Designing a minibinder against a DUF1801 protein

The target is a DUF1801 domain-containing protein from Bacteroidota, or possibly one domain of it: MNQDKEATHFIEKAGEEQREILKLLRNLIAQAVPEAKEQFKWNRPVYGTQKDFSYLQTAKNYVTLGFFNFKKVDDPKRLLEGTGKQMRHIKISKKEDIKAELFSTMLHQAAKQSGN

The starting design is a 91-residue minibinder: SLSEEEKEELKEILKKEYKALKAKVDDAMKRNASLSELFAKAAIGTSILTAFDELSFEPKDEDVKEDMLEMPYLLDEFIKEKAAKEAAANQ

Co-folded model of the target and the binder:
């Protein structure tokens, strides 16, 4: 997976703990979806194949792992939050909140296109 | 330098601007408007999101930020499809 310059700057500007979480999530996305393209859109890192499937965002005390279409994604631990029609997110306050194996499966599912 | 009350007032203004833009974007997509018009609306949408992000630091704002991302996302998909069709038609 490529590393976008603006997305790198966004990660480097984050607070120390958030920056560590963002780097871990970026690496996890690259491992789960090696064909993904990292872009900087809507003031955040966005990840796509044929369609954009995930994004990273910061808040005051946590990092958000966002999904543009939660209906493609199995969420057995009920980690997805939000009230939108198709978008959901996971809040990550510390690196121990990163469920690497589960998140990799969710990211792989989100990146799959119709007919797969 | 903005008070908490001023921040909340600005958030409400930006929510209203977002709704108005969303209606114009929906109309533009239905009309299959030019790429120039669609790009201009996308730029305004990005500006509204950026301004809201700069004011929204509390967890209560997260659902609003996510909701405000929906229109720019759908517009971007529409622009990509339209641009691809126009490129193919011109080849």
């Amino acid at each position: 997976m490529n590393q976008d310059k603006e997305a790198t700057h966004f990660i480097e500007k984050a607070g120390e703990e958030q920056r560590e979480i963002l780097k871990l999530l970026r690496n996890l996305i690259a491992q789960a979806v090696p064909e993904a393209k990292e872009q900087f859109k809507w003031n955040r890192p966005v990840y796509g194949t044929q369609k954009d499937f995930s994004y990273l965002q910061t808040a005051k005390n946590y990092v958000t792992l966002g999904f543009f279409n939660f209906k493609k994604v199995d969420d057995p631990k009920r980690l997805l939050e939000g009230t939108g029609k198709q978008m959901r997110h996971i809040k990550i306050s510390k690196k121990e909140d990163i469920k690497a194996e589960l998140f990799s499966t969710m990211l792989h599912q989100a990146a799959k296109q119709s007919g797969n | 330098s903005l008070s908490e009350e001023e921040k909340e007032e600005l958030k409400e203004i930006l929510k209203k601007e977002y709704k108005a833009l969303k209606a114009k974007v929906d109309d533009a997509m239905k009309r299959n408007a030019s790429l120039s018009e669609l790009f201009a609306k996308a730029a305004i949408g990005t500006s509204i999101l950026t301004a809201f992000d700069e004011l929204s630091f509390e967890p209560k704002d997260e659902d609003v930020k996510e909701d405000m991302l929906e229109m720019p996302y759908l517009l971007d998909e529409f622009i990509k499809e339209k641009a691809a069709k126009e490129a193919a038609a011109n080849q």

The binder lays its second and third helices across target strands and loops. Its L49, L69, P72 and Y73 gather around target W42, with polar and charged contacts on either side. All structures and effects here come from computation, not experiment. Each candidate edits the incumbent, the best design so far.

1. E77D and K80D alter helix 3, where E77 rests against target K51 and K80 forms a salt bridge with target D52. The pair is predicted to impair binding. The pose changes, and neither aspartate keeps a steady contact. Replacing lysine with an acid plausibly turns attraction to D52 into repulsion.

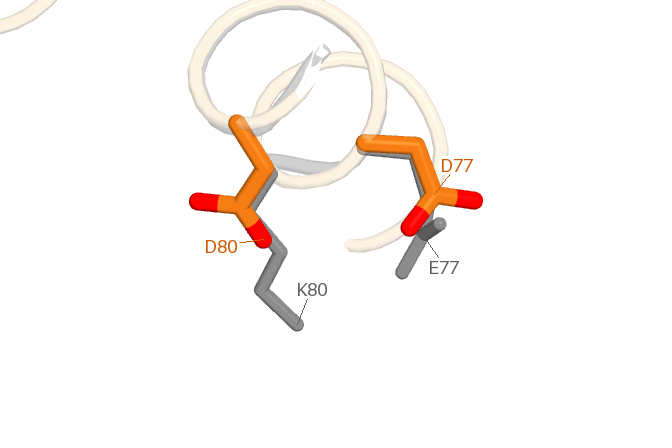
E77D and K80D, with the old binder overlaid on the new pose and no target residue near enough to draw (old side chains gray, new orange, target residues blue where shown). In every panel, a dashed line is a polar contact in that particular model; the text follows the consensus of the predictions, so the two can differ.

2. L49K replaces a helix 2 leucine lying against target W42, and F57Y a loop residue that grazes target K60. Binding is predicted to be greatly impaired. K49 only brushes target W42 and N43, Y57 finds no steady partner, and binder K80 loses its salt bridge. Lysine probably covers the tryptophan less well than leucine.

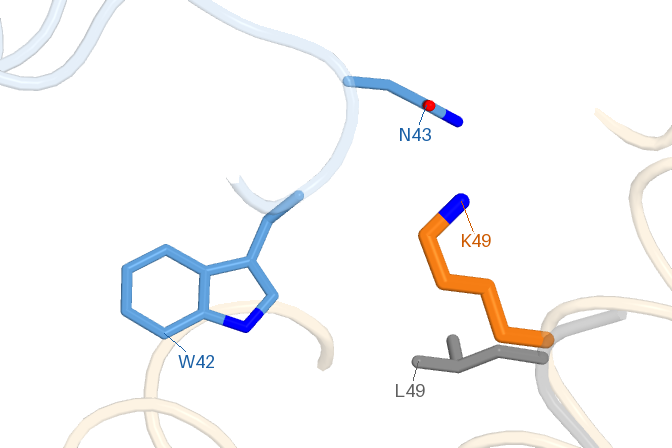
L49K near target W42 and N43, with the old binder overlaid on the new pose.

3. E62Q and Y73E both fall in helix 3. Binder E62 hydrogen-bonds to target Y62 and T64, while Y73 packs against target W42, F68 and M87. This candidate is predicted to impair binding. The binder sits differently, with neither new residue steadily engaged. Glutamate is likely a poor substitute for a ring on such a nonpolar patch.

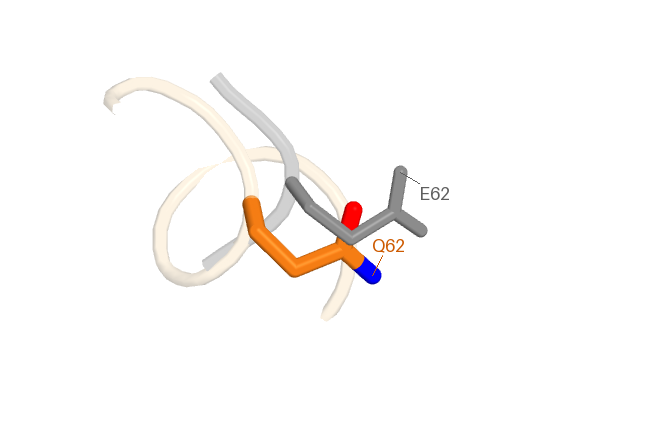
E62Q, with the old binder overlaid on the new pose and no target residue in range.

4. T46E changes a helix 2 residue that skims target W42, and F57K the loop residue grazing target K60. Together they are predicted to improve binding, and both carry forward in a new incumbent. E46 packs against W42 and hydrogen-bonds to its backbone, K57 makes a backbone-to-backbone hydrogen bond with K60, and binder T50 meets target N43. Glutamate's longer reach may help, though either edit could be responsible.

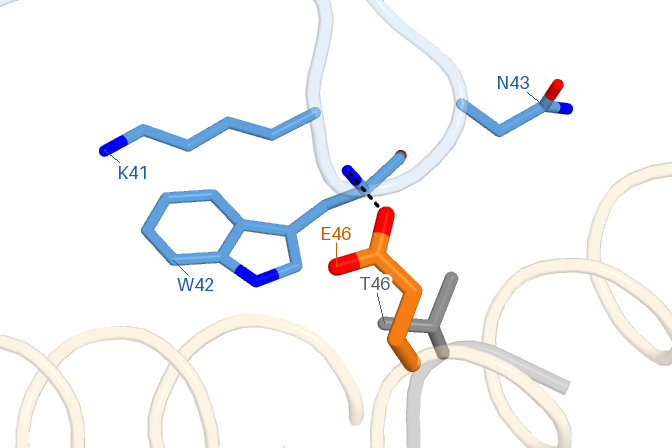
T46E beside target K41, W42 and N43.

5. E62Q alters the binder's hydrogen bond partner for target Y62, and E77G removes the side chain resting on target K51. Predicted binding is essentially unchanged, so the incumbent stays. Q62 hydrogen-bonds to target Q57, Y62 and T64, but G77 has no steady contact, and binder E70 loses bonds to the target backbone. Gains and losses may cancel.

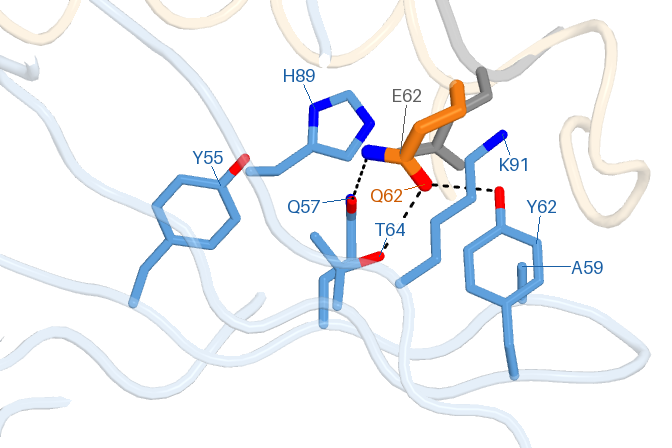
E62Q among target Y55, Q57, A59, Y62, T64, H89 and K91.

6. P72E replaces a helix 3 proline against target W42, and K80N the lysine paired with target D52. The prediction is a large impairment of binding. E72 hydrogen-bonds to W42, but N80 is disengaged, and helix 2 loses contacts with target W42 and N43. The new bond may not repay the missing salt bridge and the added charge beside the ring.

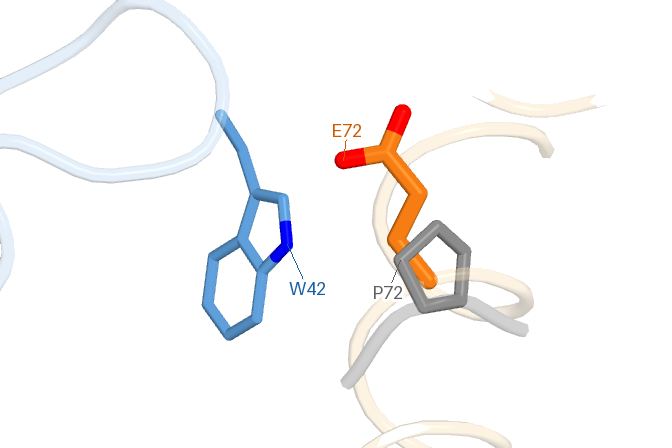
P72E next to target W42.

7. L49F and Y73I edit two binder residues touching target W42, the tyrosine also reaching target F68. They are predicted to impair binding severely. Both replacements keep those partners, and I73 adds target M87, yet hydrogen bonds to target Q57, K60 and Y62 disappear. Shape, beyond nonpolar character, seems to matter here.

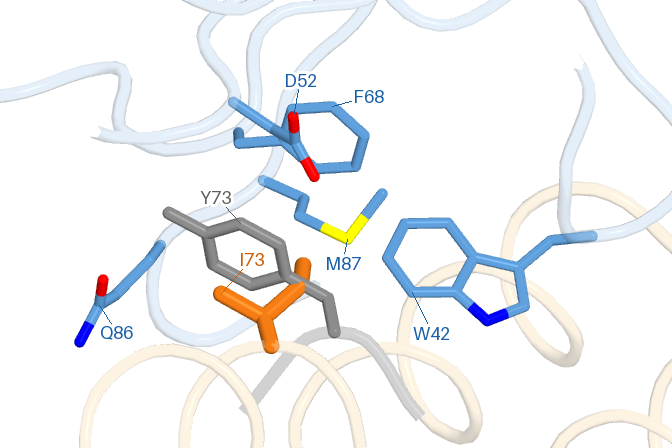
Y73I with target W42, D52, F68, Q86 and M87.

8. L69D and E70D sit midway along helix 3. L69 nestles among target W42, R44, Y55, F68 and M87, while E70 hydrogen-bonds to the backbone of target K85 and Q86. A large impairment of binding is predicted. The pose shifts and both aspartates lack steady contacts. Burying a charge in the leucine's pocket is probably costly, and D70 may be too short.

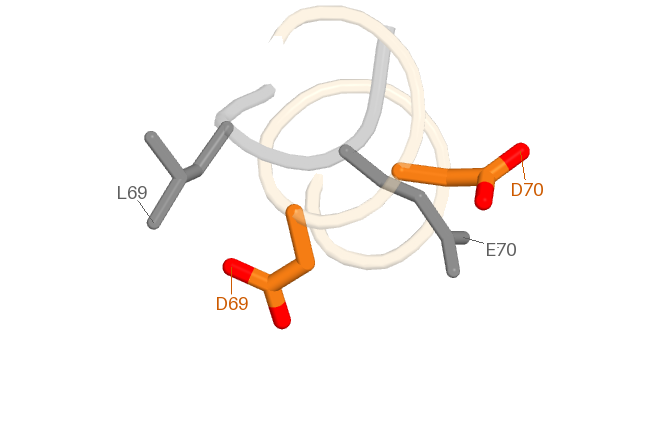
L69D and E70D, with the old binder overlaid on the new pose and no target residue in range.

9. Y73D replaces the ring against target W42 and F68, and L74I a neighbor that just reaches target Q86. Binding is predicted to be heavily impaired. No reliable pose emerges, so contacts cannot explain the result, though losing the ring is a reasonable suspect.

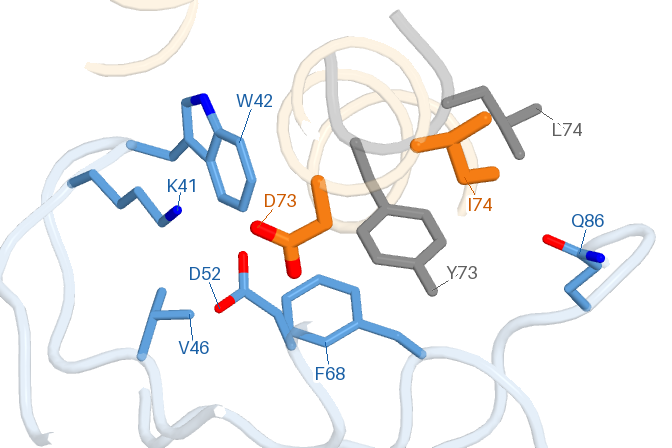
Y73D and L74I overlaid on the incumbent's pose, near target K41, W42, V46, D52, F68 and Q86.

10. D53E lengthens a helix 2 residue hydrogen-bonded to target N43 and Q57, and L69M changes the pocket leucine. These edits are predicted to impair binding. E53 trades Q57 for a salt bridge with target R44, M69 misses target Y55, and binder E46 and K57 lose their bonds to the target backbone. Even conservative edits can apparently disturb the fit.

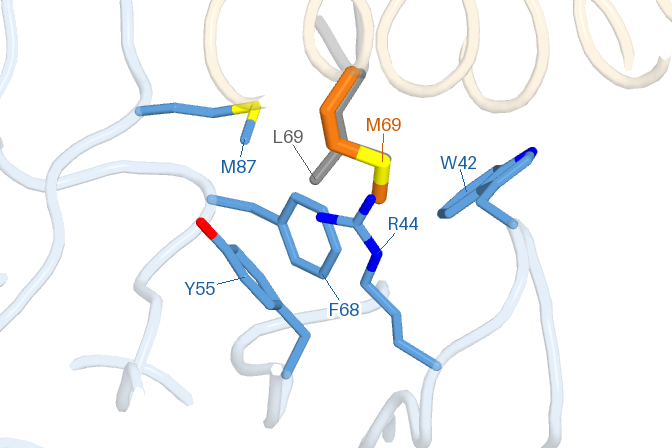
L69M among target W42, R44, Y55, F68 and M87.

11. E66I and E70Q remove acids from helix 3, where E66 hydrogen-bonds to target H89 and E70 to the backbone of target K85 and Q86. The candidate is predicted to impair binding greatly. Its placement is too uncertain to read contacts from. Isoleucine's side chain cannot hydrogen-bond, and glutamine may hold the loop less firmly.

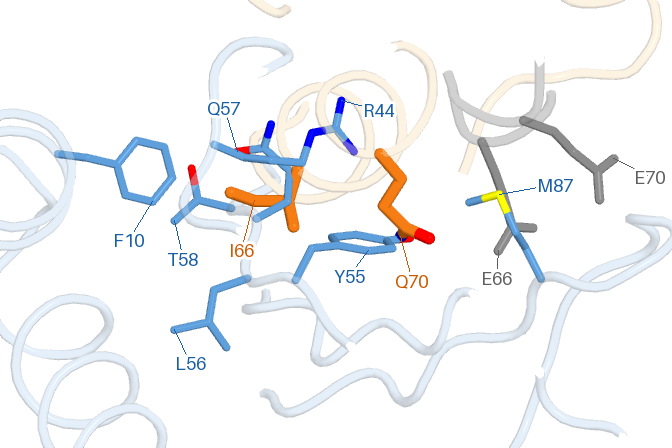
E66I and E70Q overlaid on the incumbent's pose, near target F10, R44, Y55, L56, Q57, T58 and M87.

12. T50I changes the helix 2 threonine against target N43, and Y73D the tyrosine against target W42 and F68. Predicted binding is much impaired. The binder moves, leaving both new residues without steady partners. This again suggests that an acid does not suit position 73.

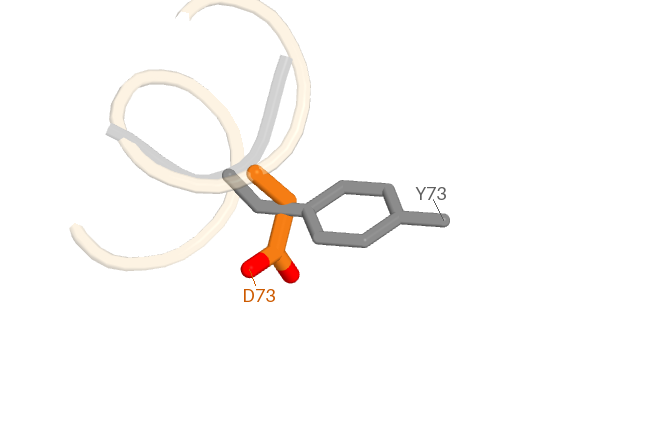
Y73D, with the old binder overlaid on the new pose and no target residue in range.

13. Y73E replaces that same tyrosine, and E77F the glutamate on target K51. The combination is predicted to impair binding sharply. There is no dependable pose to interpret, but a ring one helical turn away apparently cannot stand in for Y73.

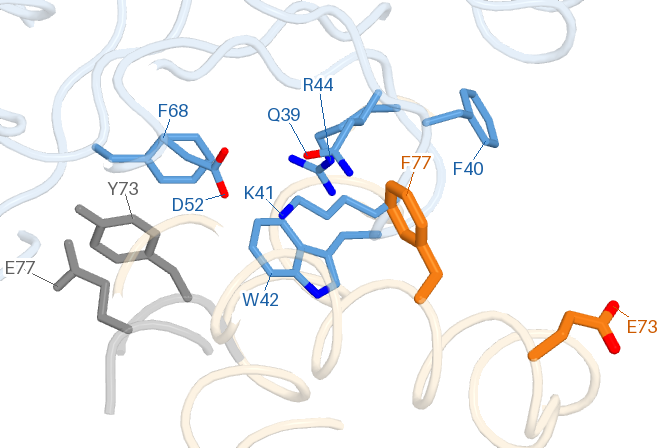
Y73E and E77F overlaid on the incumbent's pose, near target Q39, F40, K41, W42, R44, D52 and F68.

14. E62R reverses the charge of the residue bonded to target Y62, and P72L replaces the proline against target W42. Binding is predicted to improve, and this becomes the incumbent, keeping both edits. R62 packs against target H89 despite the like charge of nearby K91. L72 stays on W42, and binder E70 adds a bond to the backbone of target M87. Leucine may suit both helix and tryptophan better than proline, but its contribution is not isolated.

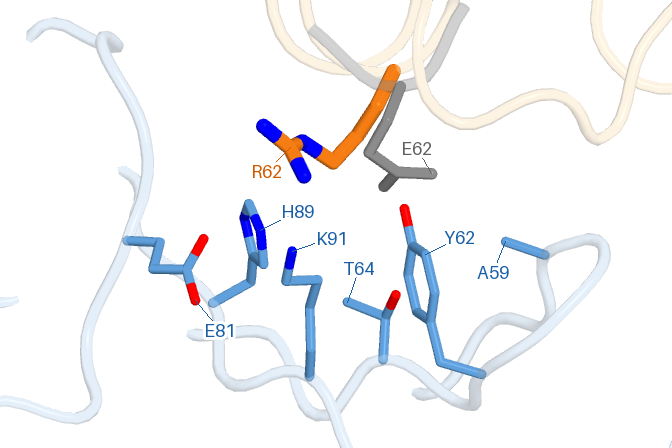
E62R among target A59, Y62, T64, E81, H89 and K91.

15. L69F enlarges the pocket leucine, and E70D shortens the glutamate bonded to the backbone of target K85, Q86 and M87. The predicted effect is a severe impairment of binding. F69 keeps the leucine's partners, but D70 touches only target G84, and helix 2 loses contacts. Aspartate likely cannot reach far enough, and the ring may crowd the pocket.

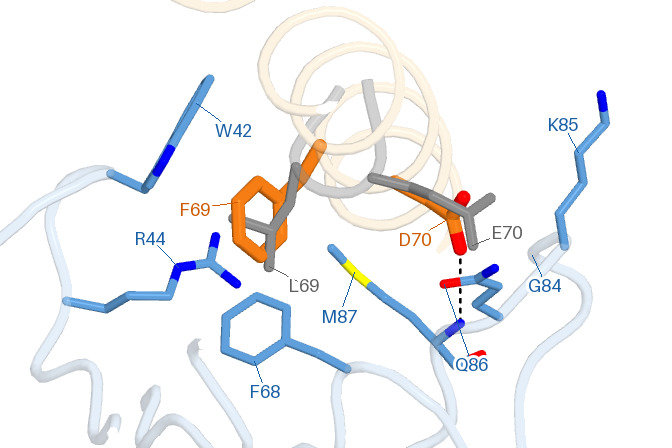
L69F and E70D with target W42, R44, F68, G84, K85, Q86 and M87.

16. E58R alters a loop residue salt-bridged to target K60, and E70D again shortens the glutamate holding the target loop. This pair is predicted to impair binding drastically. The pose is unreliable, so any explanation is tentative: arginine could repel K60, and aspartate could fall short.

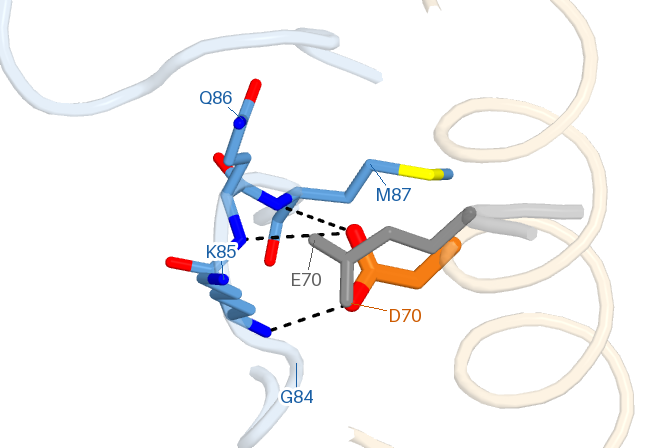
E70D near target G84, K85, Q86 and M87.

The best design is candidate 14, carrying T46E, F57K, E62R and P72L. It is predicted to bind far better than the start, with a confidently modelled interface. Its sequence is: SLSEEEKEELKEILKKEYKALKAKVDDAMKRNASLSELFAKAAIGESILTAFDELSKEPKDRDVKEDMLEMLYLLDEFIKEKAAKEAAANQ

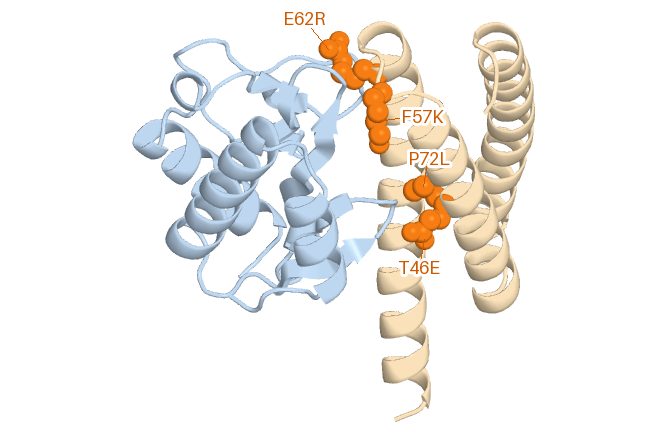
The final complex, with the target pale blue, the binder pale orange and side chains differing from the start as orange spheres.

Because edits came in pairs, lessons about single positions are inferences. The predictions favor a nonpolar core around target W42, F68 and M87, built from leucines at binder positions 49, 69 and 72 and tyrosine at 73. Around it, they favor E70 reaching the target's K85 to M87 backbone, E46 at target W42, D53 at target N43 and Q57, and E66 at target H89. Salt bridges from binder E58 and K80 to target K60 and D52 appear worth keeping, as does K57's backbone bond. Binder position 62 seems more tolerant, with arginine in the best design. The predictions argue against putting charges in the core, reshaping L49, L69 or Y73, shortening or neutralizing E70, and breaking those salt bridges.